Researcher: The binder covers a surface of a Streptomyces CAP domain-containing protein made up of a short helix, an arginine-bearing strand and nearby loops.

The target sequence is: MAAELNRRRTKAGCHRVQLRVPLTRAAQAHSADMARTRHLGHTGTDGSSPQERMRAAGYRPRRSGEVVAADTDTASATVKMWMKSPPHRHIILTCRYTDAGIGRADGPGGPWWTVDLAARR

The starting design, an 89-residue minibinder, is: MSEFIEELVEMLTFMAASKGKGKSEIYKMLYSRFTELKDKSYEEIVEEAKKVLKEYLSPQDYELGEELLKNLAKQAEEEEKEEKEEKEK

Folding the sequences together gives this model.
Amino acid sequence: MAAELNRRRTKAGCHRVQLRVPLTRAAQAHSADMARTRHLGHTGTDGSSPQERMRAAGYRPRRSGEVVAADTDTASATVKMWMKSPPHRHIILTCRYTDAGIGRADGPGGPWWTVDLAARR
Amino acid sequence: MSEFIEELVEMLTFMAASKGKGKSEIYKMLYSRFTELKDKSYEEIVEEAKKVLKEYLSPQDYELGEELLKNLAKQAEEEEKEEKEEKEK
């Protein structure tokens, strides 16, 4: 996943994002939540937003975005799908983001993917 | 405010542009349109930006685009308040 994201970002002239433990913790928790509920979305079952989850995990974003997906078996297929959608593509190709977190959860309707991208405060 | 307008126009241009066509013209048009709104509230600027998203995005993509737009405005407003408070100390 990180390699696929960074290949697209580098091609577009952005720097690579670095994986950060708190962002990966937040993204993994959200993927697990989506897998448990079988519900694809940005709002957690506790009503949390992506930014609230990032802050709760110990990351204070200055700018952030989230992309989610289900039922795409590989990182390559998932990124290709996101790149076809202008707002998903914009999130991935926002050069201001320096950091990322990646979540994946298996189960019915999965894999359930979450990528959090952010710039630190 | 000016950083917010620049980021907003870049976001909208990116979503509105087709590859290899009219990107510079779209940017100039949106920049002119939104710099005229510098004296408006963040909410008022967001409402105008929603009109742009509706023109260029499918209904499915609009929902995420609107969410990004609102998040950008919220983050820019919070940042502006925090910077002001830190400089006063």

How does it sit there?

Modeller: Its first and fourth helices cover target Pro86 to Leu93, with acidic side chains reaching toward the surrounding arginines. All structures and outcomes here come from computation, so they are plausible but untested by experiment. Each mutant is built on, and compared with, the best design so far, the baseline.

Researcher: What happens with E10Q and L72A?

Modeller: The pair ranks worse. In helix 1, binder Glu10 forms a salt bridge with target Arg96, and in helix 4, Leu72 rests against target Arg63. Losing either the charge or the bulk could matter, but the mutant cannot be placed reliably on the target, so the cause is unresolved.

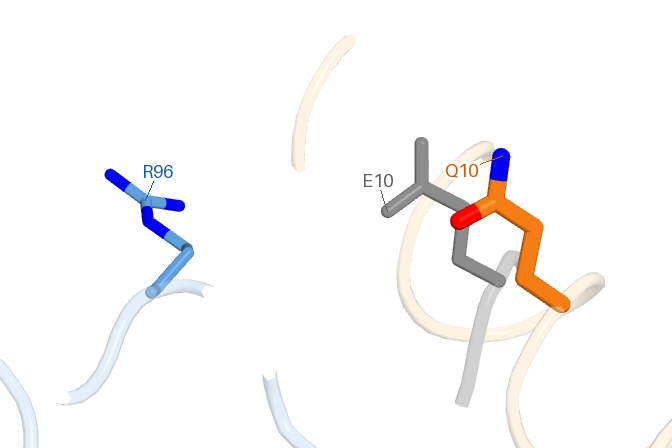
E10Q near target Arg96, with the old side chain in gray, the new one in orange and target residues in blue. Here and below, any dashes link polar atoms that lie close in one sampled model; the discussion ignores those that don't recur across predictions.

Researcher: And M11L with F14I, in helix 1?

Modeller: This mutant is a poorer predicted binder. Binder Met11 lies against target His90, and Phe14 against Arg89, His90 and Leu93. The branched replacements stay hydrophobic but may fit differently. Their contacts are unknown, as the binding position becomes uncertain.

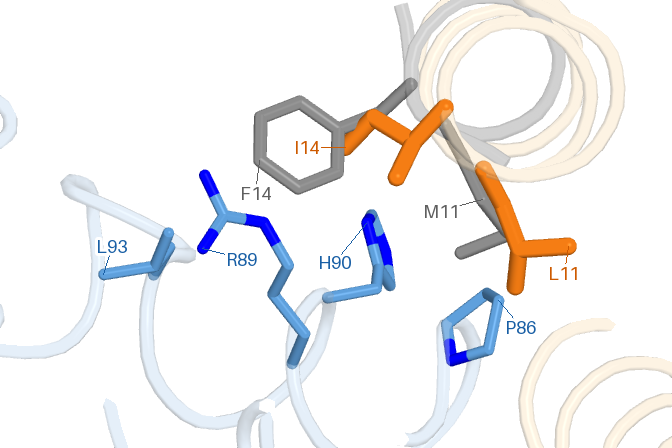
M11L and F14I beside target Pro86, Arg89, His90 and Leu93.

Researcher: What about L64E, in helix 4?

Modeller: It is computed to be favorable and becomes the baseline. Leucine touches target His42, Pro87, His88 and Ile91. Glutamate gives up Ile91, keeps the others and adds a hydrogen bond to His42, while binder Leu68 gains contact with target His90. A carboxylate probably suits this histidine-lined spot better than a purely nonpolar group.

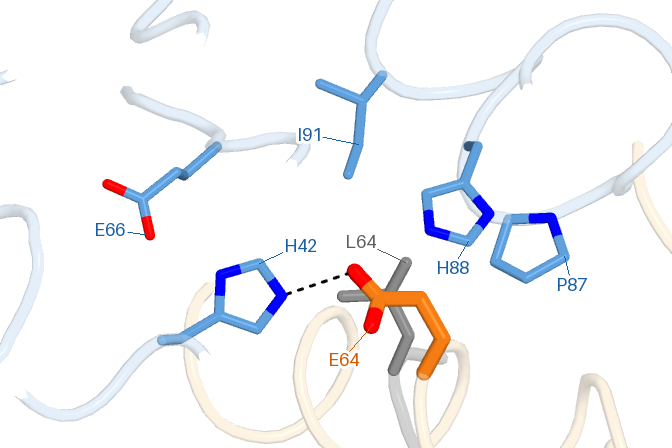
L64E among target His42, Glu66, Pro87, His88 and Ile91.

Researcher: How does N71E fare, further along that helix?

Modeller: It is expected to hurt. Binder Asn71 hydrogen bonds to target Gln51 and the backbone of Ser64, whereas glutamate only grazes Gln51. Despite small gains elsewhere, binder Glu3 also loses its salt bridge to target Arg62. The longer, charged side chain seems a poor fit.

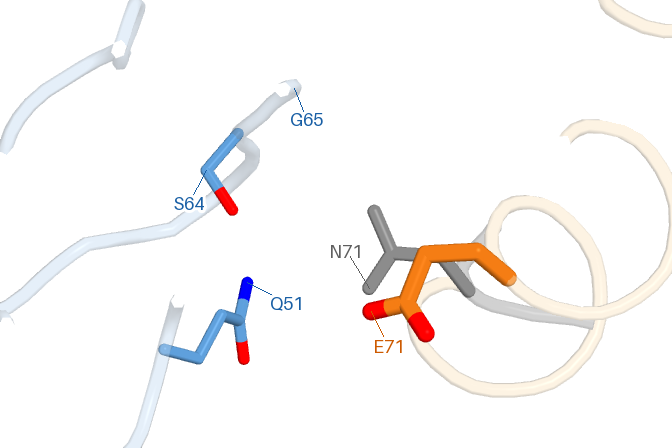
N71E near target Gln51, Ser64 and Gly65.

Researcher: Suppose K19E, E64L and N71S come together.

Modeller: The combination ranks worse. Binder Leu64 regains target Ile91 but forfeits the hydrogen bond to His42. Ser71 keeps a bond to target Gln51 but not to Ser64, and position 19 has no lasting contact either way. Undoing L64E is a plausible cause, though these substitutions are not separated.

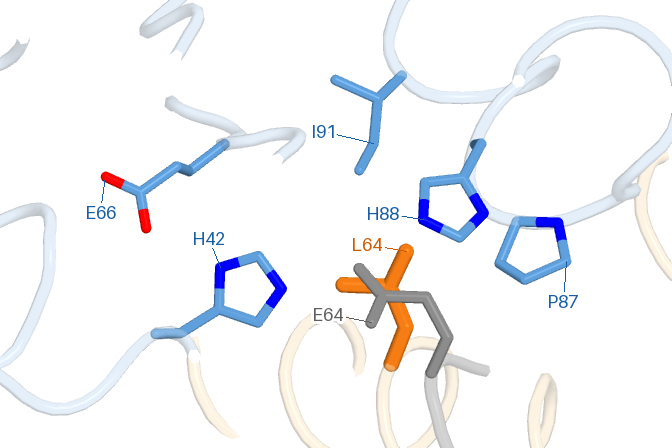
E64L among target His42, Glu66, Pro87, His88 and Ile91.

Researcher: What do L68M and E79L do?

Modeller: Together they are predicted to impair binding. In helix 4, Met68 touches the same target residues as leucine: Pro87, His90 and Ile91. Leu79 still leans on target Arg62 but cannot form glutamate's salt bridges to Arg62 and Arg63. I suspect the lost charge, which extra packing elsewhere apparently fails to offset.

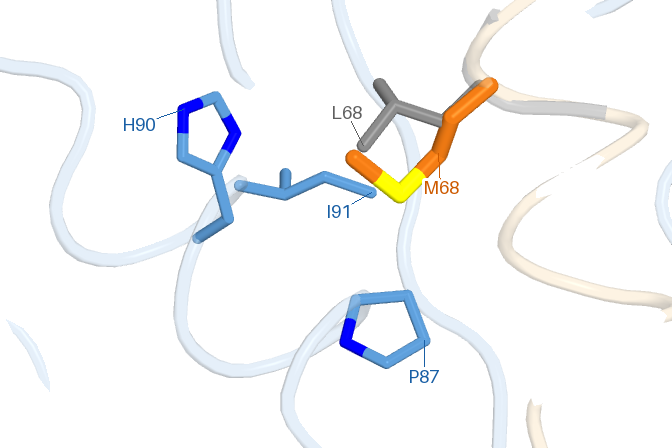
L68M beside target Pro87, His90 and Ile91.

Researcher: And D61L alone?

Modeller: That substitution is computed to be unfavorable. Binder Asp61, early in helix 4, hydrogen bonds to target Ser85 and touches Pro87. Leucine contacts both Pro86 and Pro87 but has no side-chain acceptor for the serine. The hydrogen bond appears to be worth more than the added nonpolar contact.

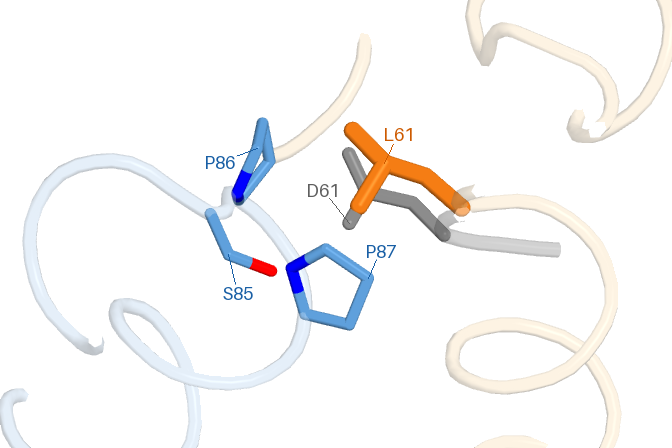
D61L next to target Ser85, Pro86 and Pro87.

Researcher: How about L72I with Q75R?

Modeller: They make a poorer predicted binder. Binder Gln75 hydrogen bonds to target Ser64, including its backbone. Arginine loses that bonding and brings a positive charge close to target Arg63, so repulsion is a likely contributor. Ile72 loses leucine's faint contact with Arg63, and across the interface, binder Glu7 loses its salt bridge to target Arg96.

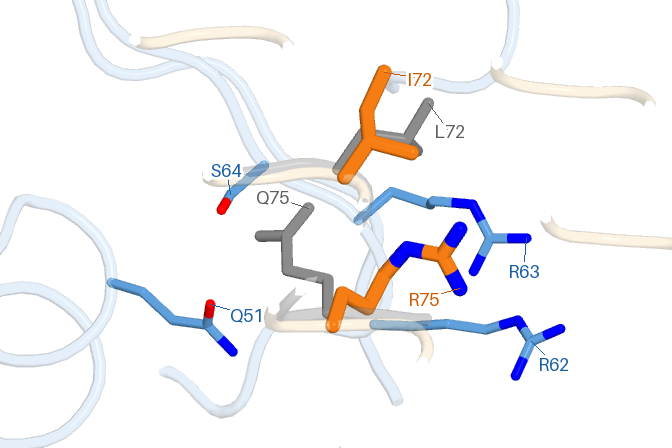
L72I and Q75R near target Gln51, Arg62, Arg63 and Ser64.

Researcher: What comes of F14L and E64D?

Modeller: This pair is expected to hurt. Binder Leu14 only brushes target Arg89 and His90, and leaves Leu93. Asp64 retains target Pro87 but loses His88 and the hydrogen bond to His42. Aspartate has glutamate's charge with one carbon less, so reach may matter, although either substitution could be responsible.

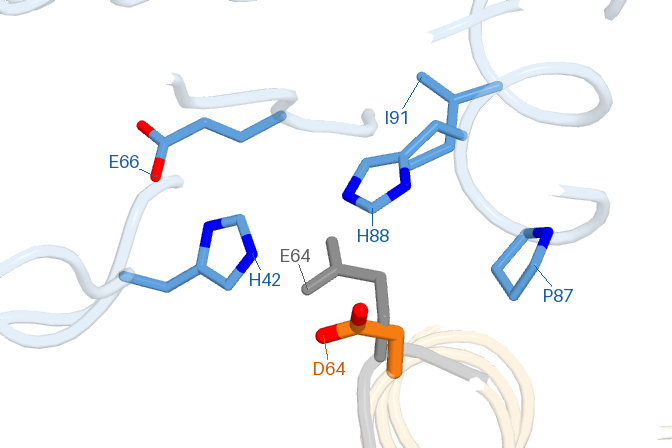
E64D among target His42, Glu66, Pro87, His88 and Ile91.

Researcher: And if E64D is paired with E7A?

Modeller: That mutant ranks far worse. Binder Glu7, in helix 1, forms salt bridges with target Arg63 and Arg96, which alanine cannot do, and position 64 is again shortened. No dependable arrangement of the complex emerges. The steeper fall than with F14L hints that Glu7 matters, without isolating it.

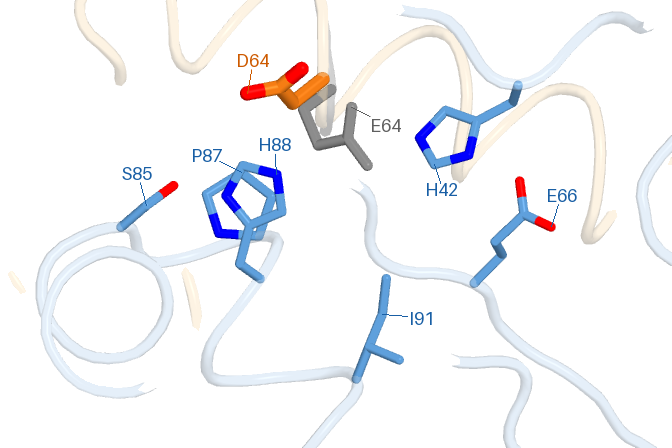
E64D with target His42, Glu66, Ser85, Pro87, His88 and Ile91.

Researcher: What about G22D, L37M and S58N?

Modeller: The trio is predicted to improve binding, and all three enter the baseline. Binder positions 22 and 58 lie in loops and 37 in helix 2, and none holds a contact with the target before or after. Elsewhere, binder Met15 gains target Pro86 and His90, and Ser18 gains Pro86, while Gln75 and Glu79 lose some contact. Any effect is presumably indirect.

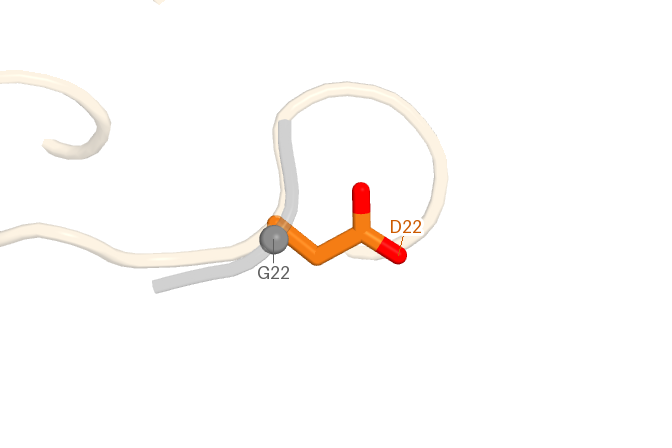
G22D, with no target residue close enough to be drawn.

Researcher: How does N71S do by itself?

Modeller: It ranks better and is carried forward. In this baseline, binder Asn71 merely skims target Gln51, and serine makes no persistent contact. However, binder Gln75 now settles against target Ser64, and Glu79 against Arg62. A small side chain may give helix 4 room to settle, which also fits the result with the larger glutamate.

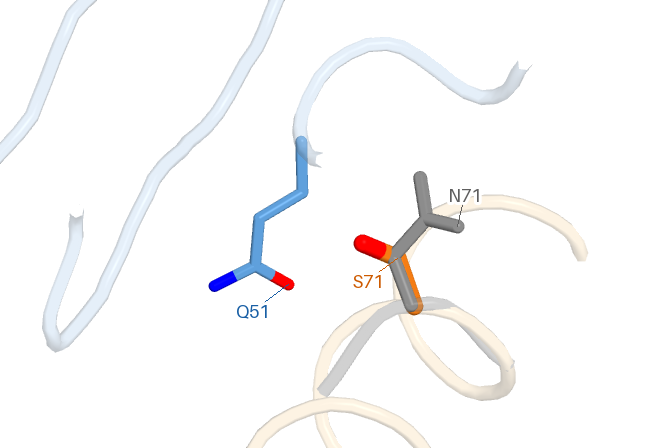
N71S near target Gln51.

Researcher: And E78D, in the same helix?

Modeller: It ranks about the same, so the baseline keeps Glu78. That glutamate forms a salt bridge with target Arg55, and the shorter aspartate loses it. This outlying charge pair seems to contribute little.

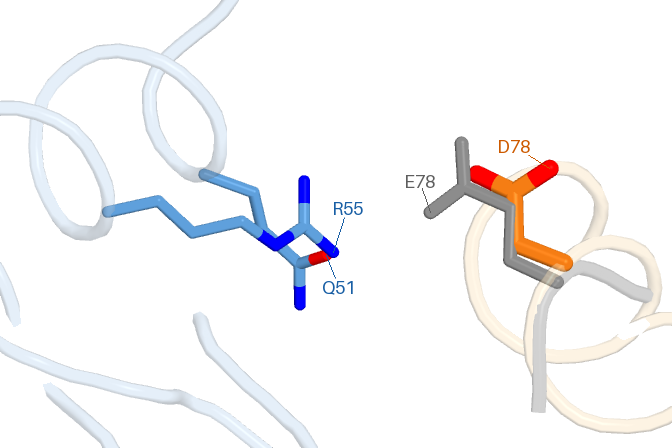
E78D near target Gln51 and Arg55.

Researcher: What does F14A do?

Modeller: It is computed to be roughly neutral, and Phe14 stays. The binder's ring touches target Pro86, Arg89, His90 and Leu93, while alanine reaches only His90. Binder Met15 loses contacts too, and Ser18 loses a hydrogen bond to target Arg89. The contacts don't explain this tolerance, but it cautions against blaming the earlier results on loss of the ring.

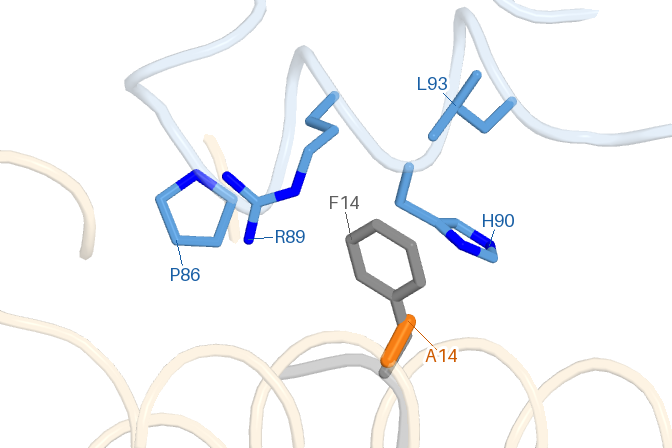
F14A beside target Pro86, Arg89, His90 and Leu93.

Researcher: What about R33Y and K89Q?

Modeller: They give a better predicted binder, which becomes the baseline. Binder position 33, in helix 2, and position 89, at the chain's end, have no stable target contact in either form, and Gln75 loses some packing against target Ser64. Shedding positive charge might suit this arginine-rich surface, but direct contacts offer no explanation.

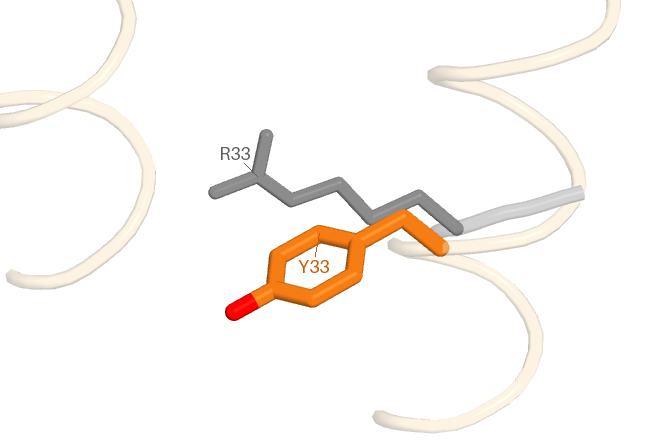
R33Y, with no target residue near enough to be shown.

Researcher: And L68Y with K74R, in helix 4?

Modeller: The pair is expected to help, and both are kept. Binder Leu68 touches target Pro87 and Ile91. Tyrosine lies against His90 and Ile91 and extends its hydroxyl to hydrogen bond with target Tyr97, something neither leucine nor methionine can do. Arg74 loses lysine's slight contact with target Ser49 and Glu52. Tyrosine is the likelier contributor, though it is not tested alone.

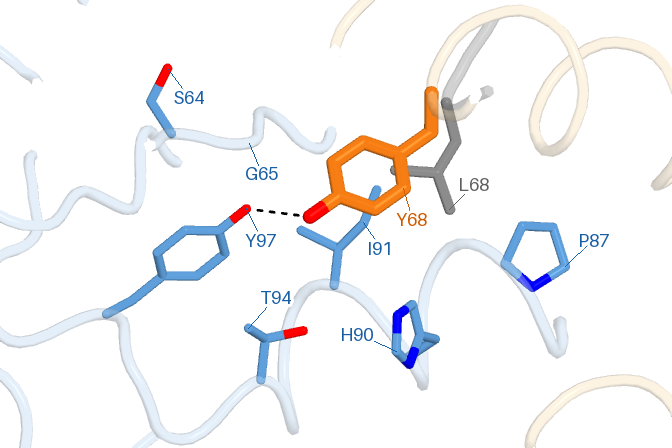
L68Y near target Pro87, His90, Ile91, Thr94 and Tyr97.

Researcher: How do E67L and E79N fare?

Modeller: They are predicted to impair binding. Binder Glu67 rests against target His42, which leucine hardly reaches. Asn79 trades the salt bridges with target Arg62 and Arg63 for hydrogen bonds to Arg121 and the Arg62 backbone. Binder Glu3 and Glu83 pick up salt bridges, apparently without compensating. As with E79L, removing this charge accompanies a decline, though again alongside another substitution.

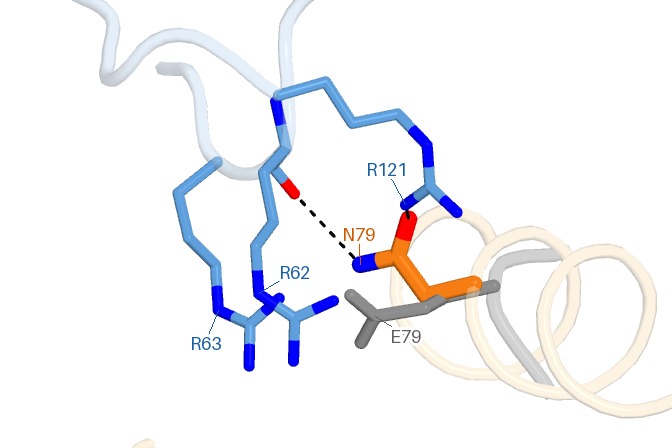
E79N among target Arg62, Arg63 and Arg121.

Researcher: Which design comes out best overall?

Modeller: The one carrying G22D, R33Y, L37M, S58N, L64E, L68Y, N71S, K74R and K89Q. It ranks far better than the start, with a confidently predicted interface in which binder Ser71 does hydrogen bond to target Gln51.

Its sequence is: MSEFIEELVEMLTFMAASKGKDKSEIYKMLYSYFTEMKDKSYEEIVEEAKKVLKEYLNPQDYEEGEEYLKSLARQAEEEEKEEKEEKEQ

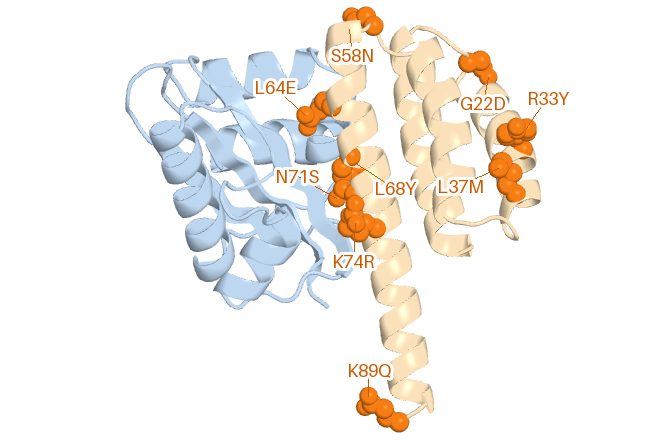
The whole final complex, with the target in pale blue, the binder in pale orange and side chains that differ from the start as orange spheres.

Researcher: What does this target want from a binder?

Modeller: The predictions favor a nonpolar center with well-placed polar partners around it. Binder Met11, Phe14, Met15 and Leu57 cover the target's Pro86 to Leu93 stretch, although the ring at 14 appears dispensable. Tyr68 adds packing there and a hydrogen bond to target Tyr97.

Single substitutions give the clearest preferences: glutamate at binder position 64 for target His42, aspartate at 61 for target Ser85, and a small serine at 71. Evidence from combined substitutions supports keeping binder Glu7, Glu10 and Glu79 opposite target Arg62, Arg63 and Arg96, and neutral Gln75 beside target Ser64. The salt bridge from binder Glu78 looks optional.

The predictions argue against replacing binder Asp61 or Glu64 with leucine and against glutamate at 71. More tentatively, they disfavor shortening Glu64, neutralizing the acids at 7, 10 and 79, and placing a positive charge beside target Arg63.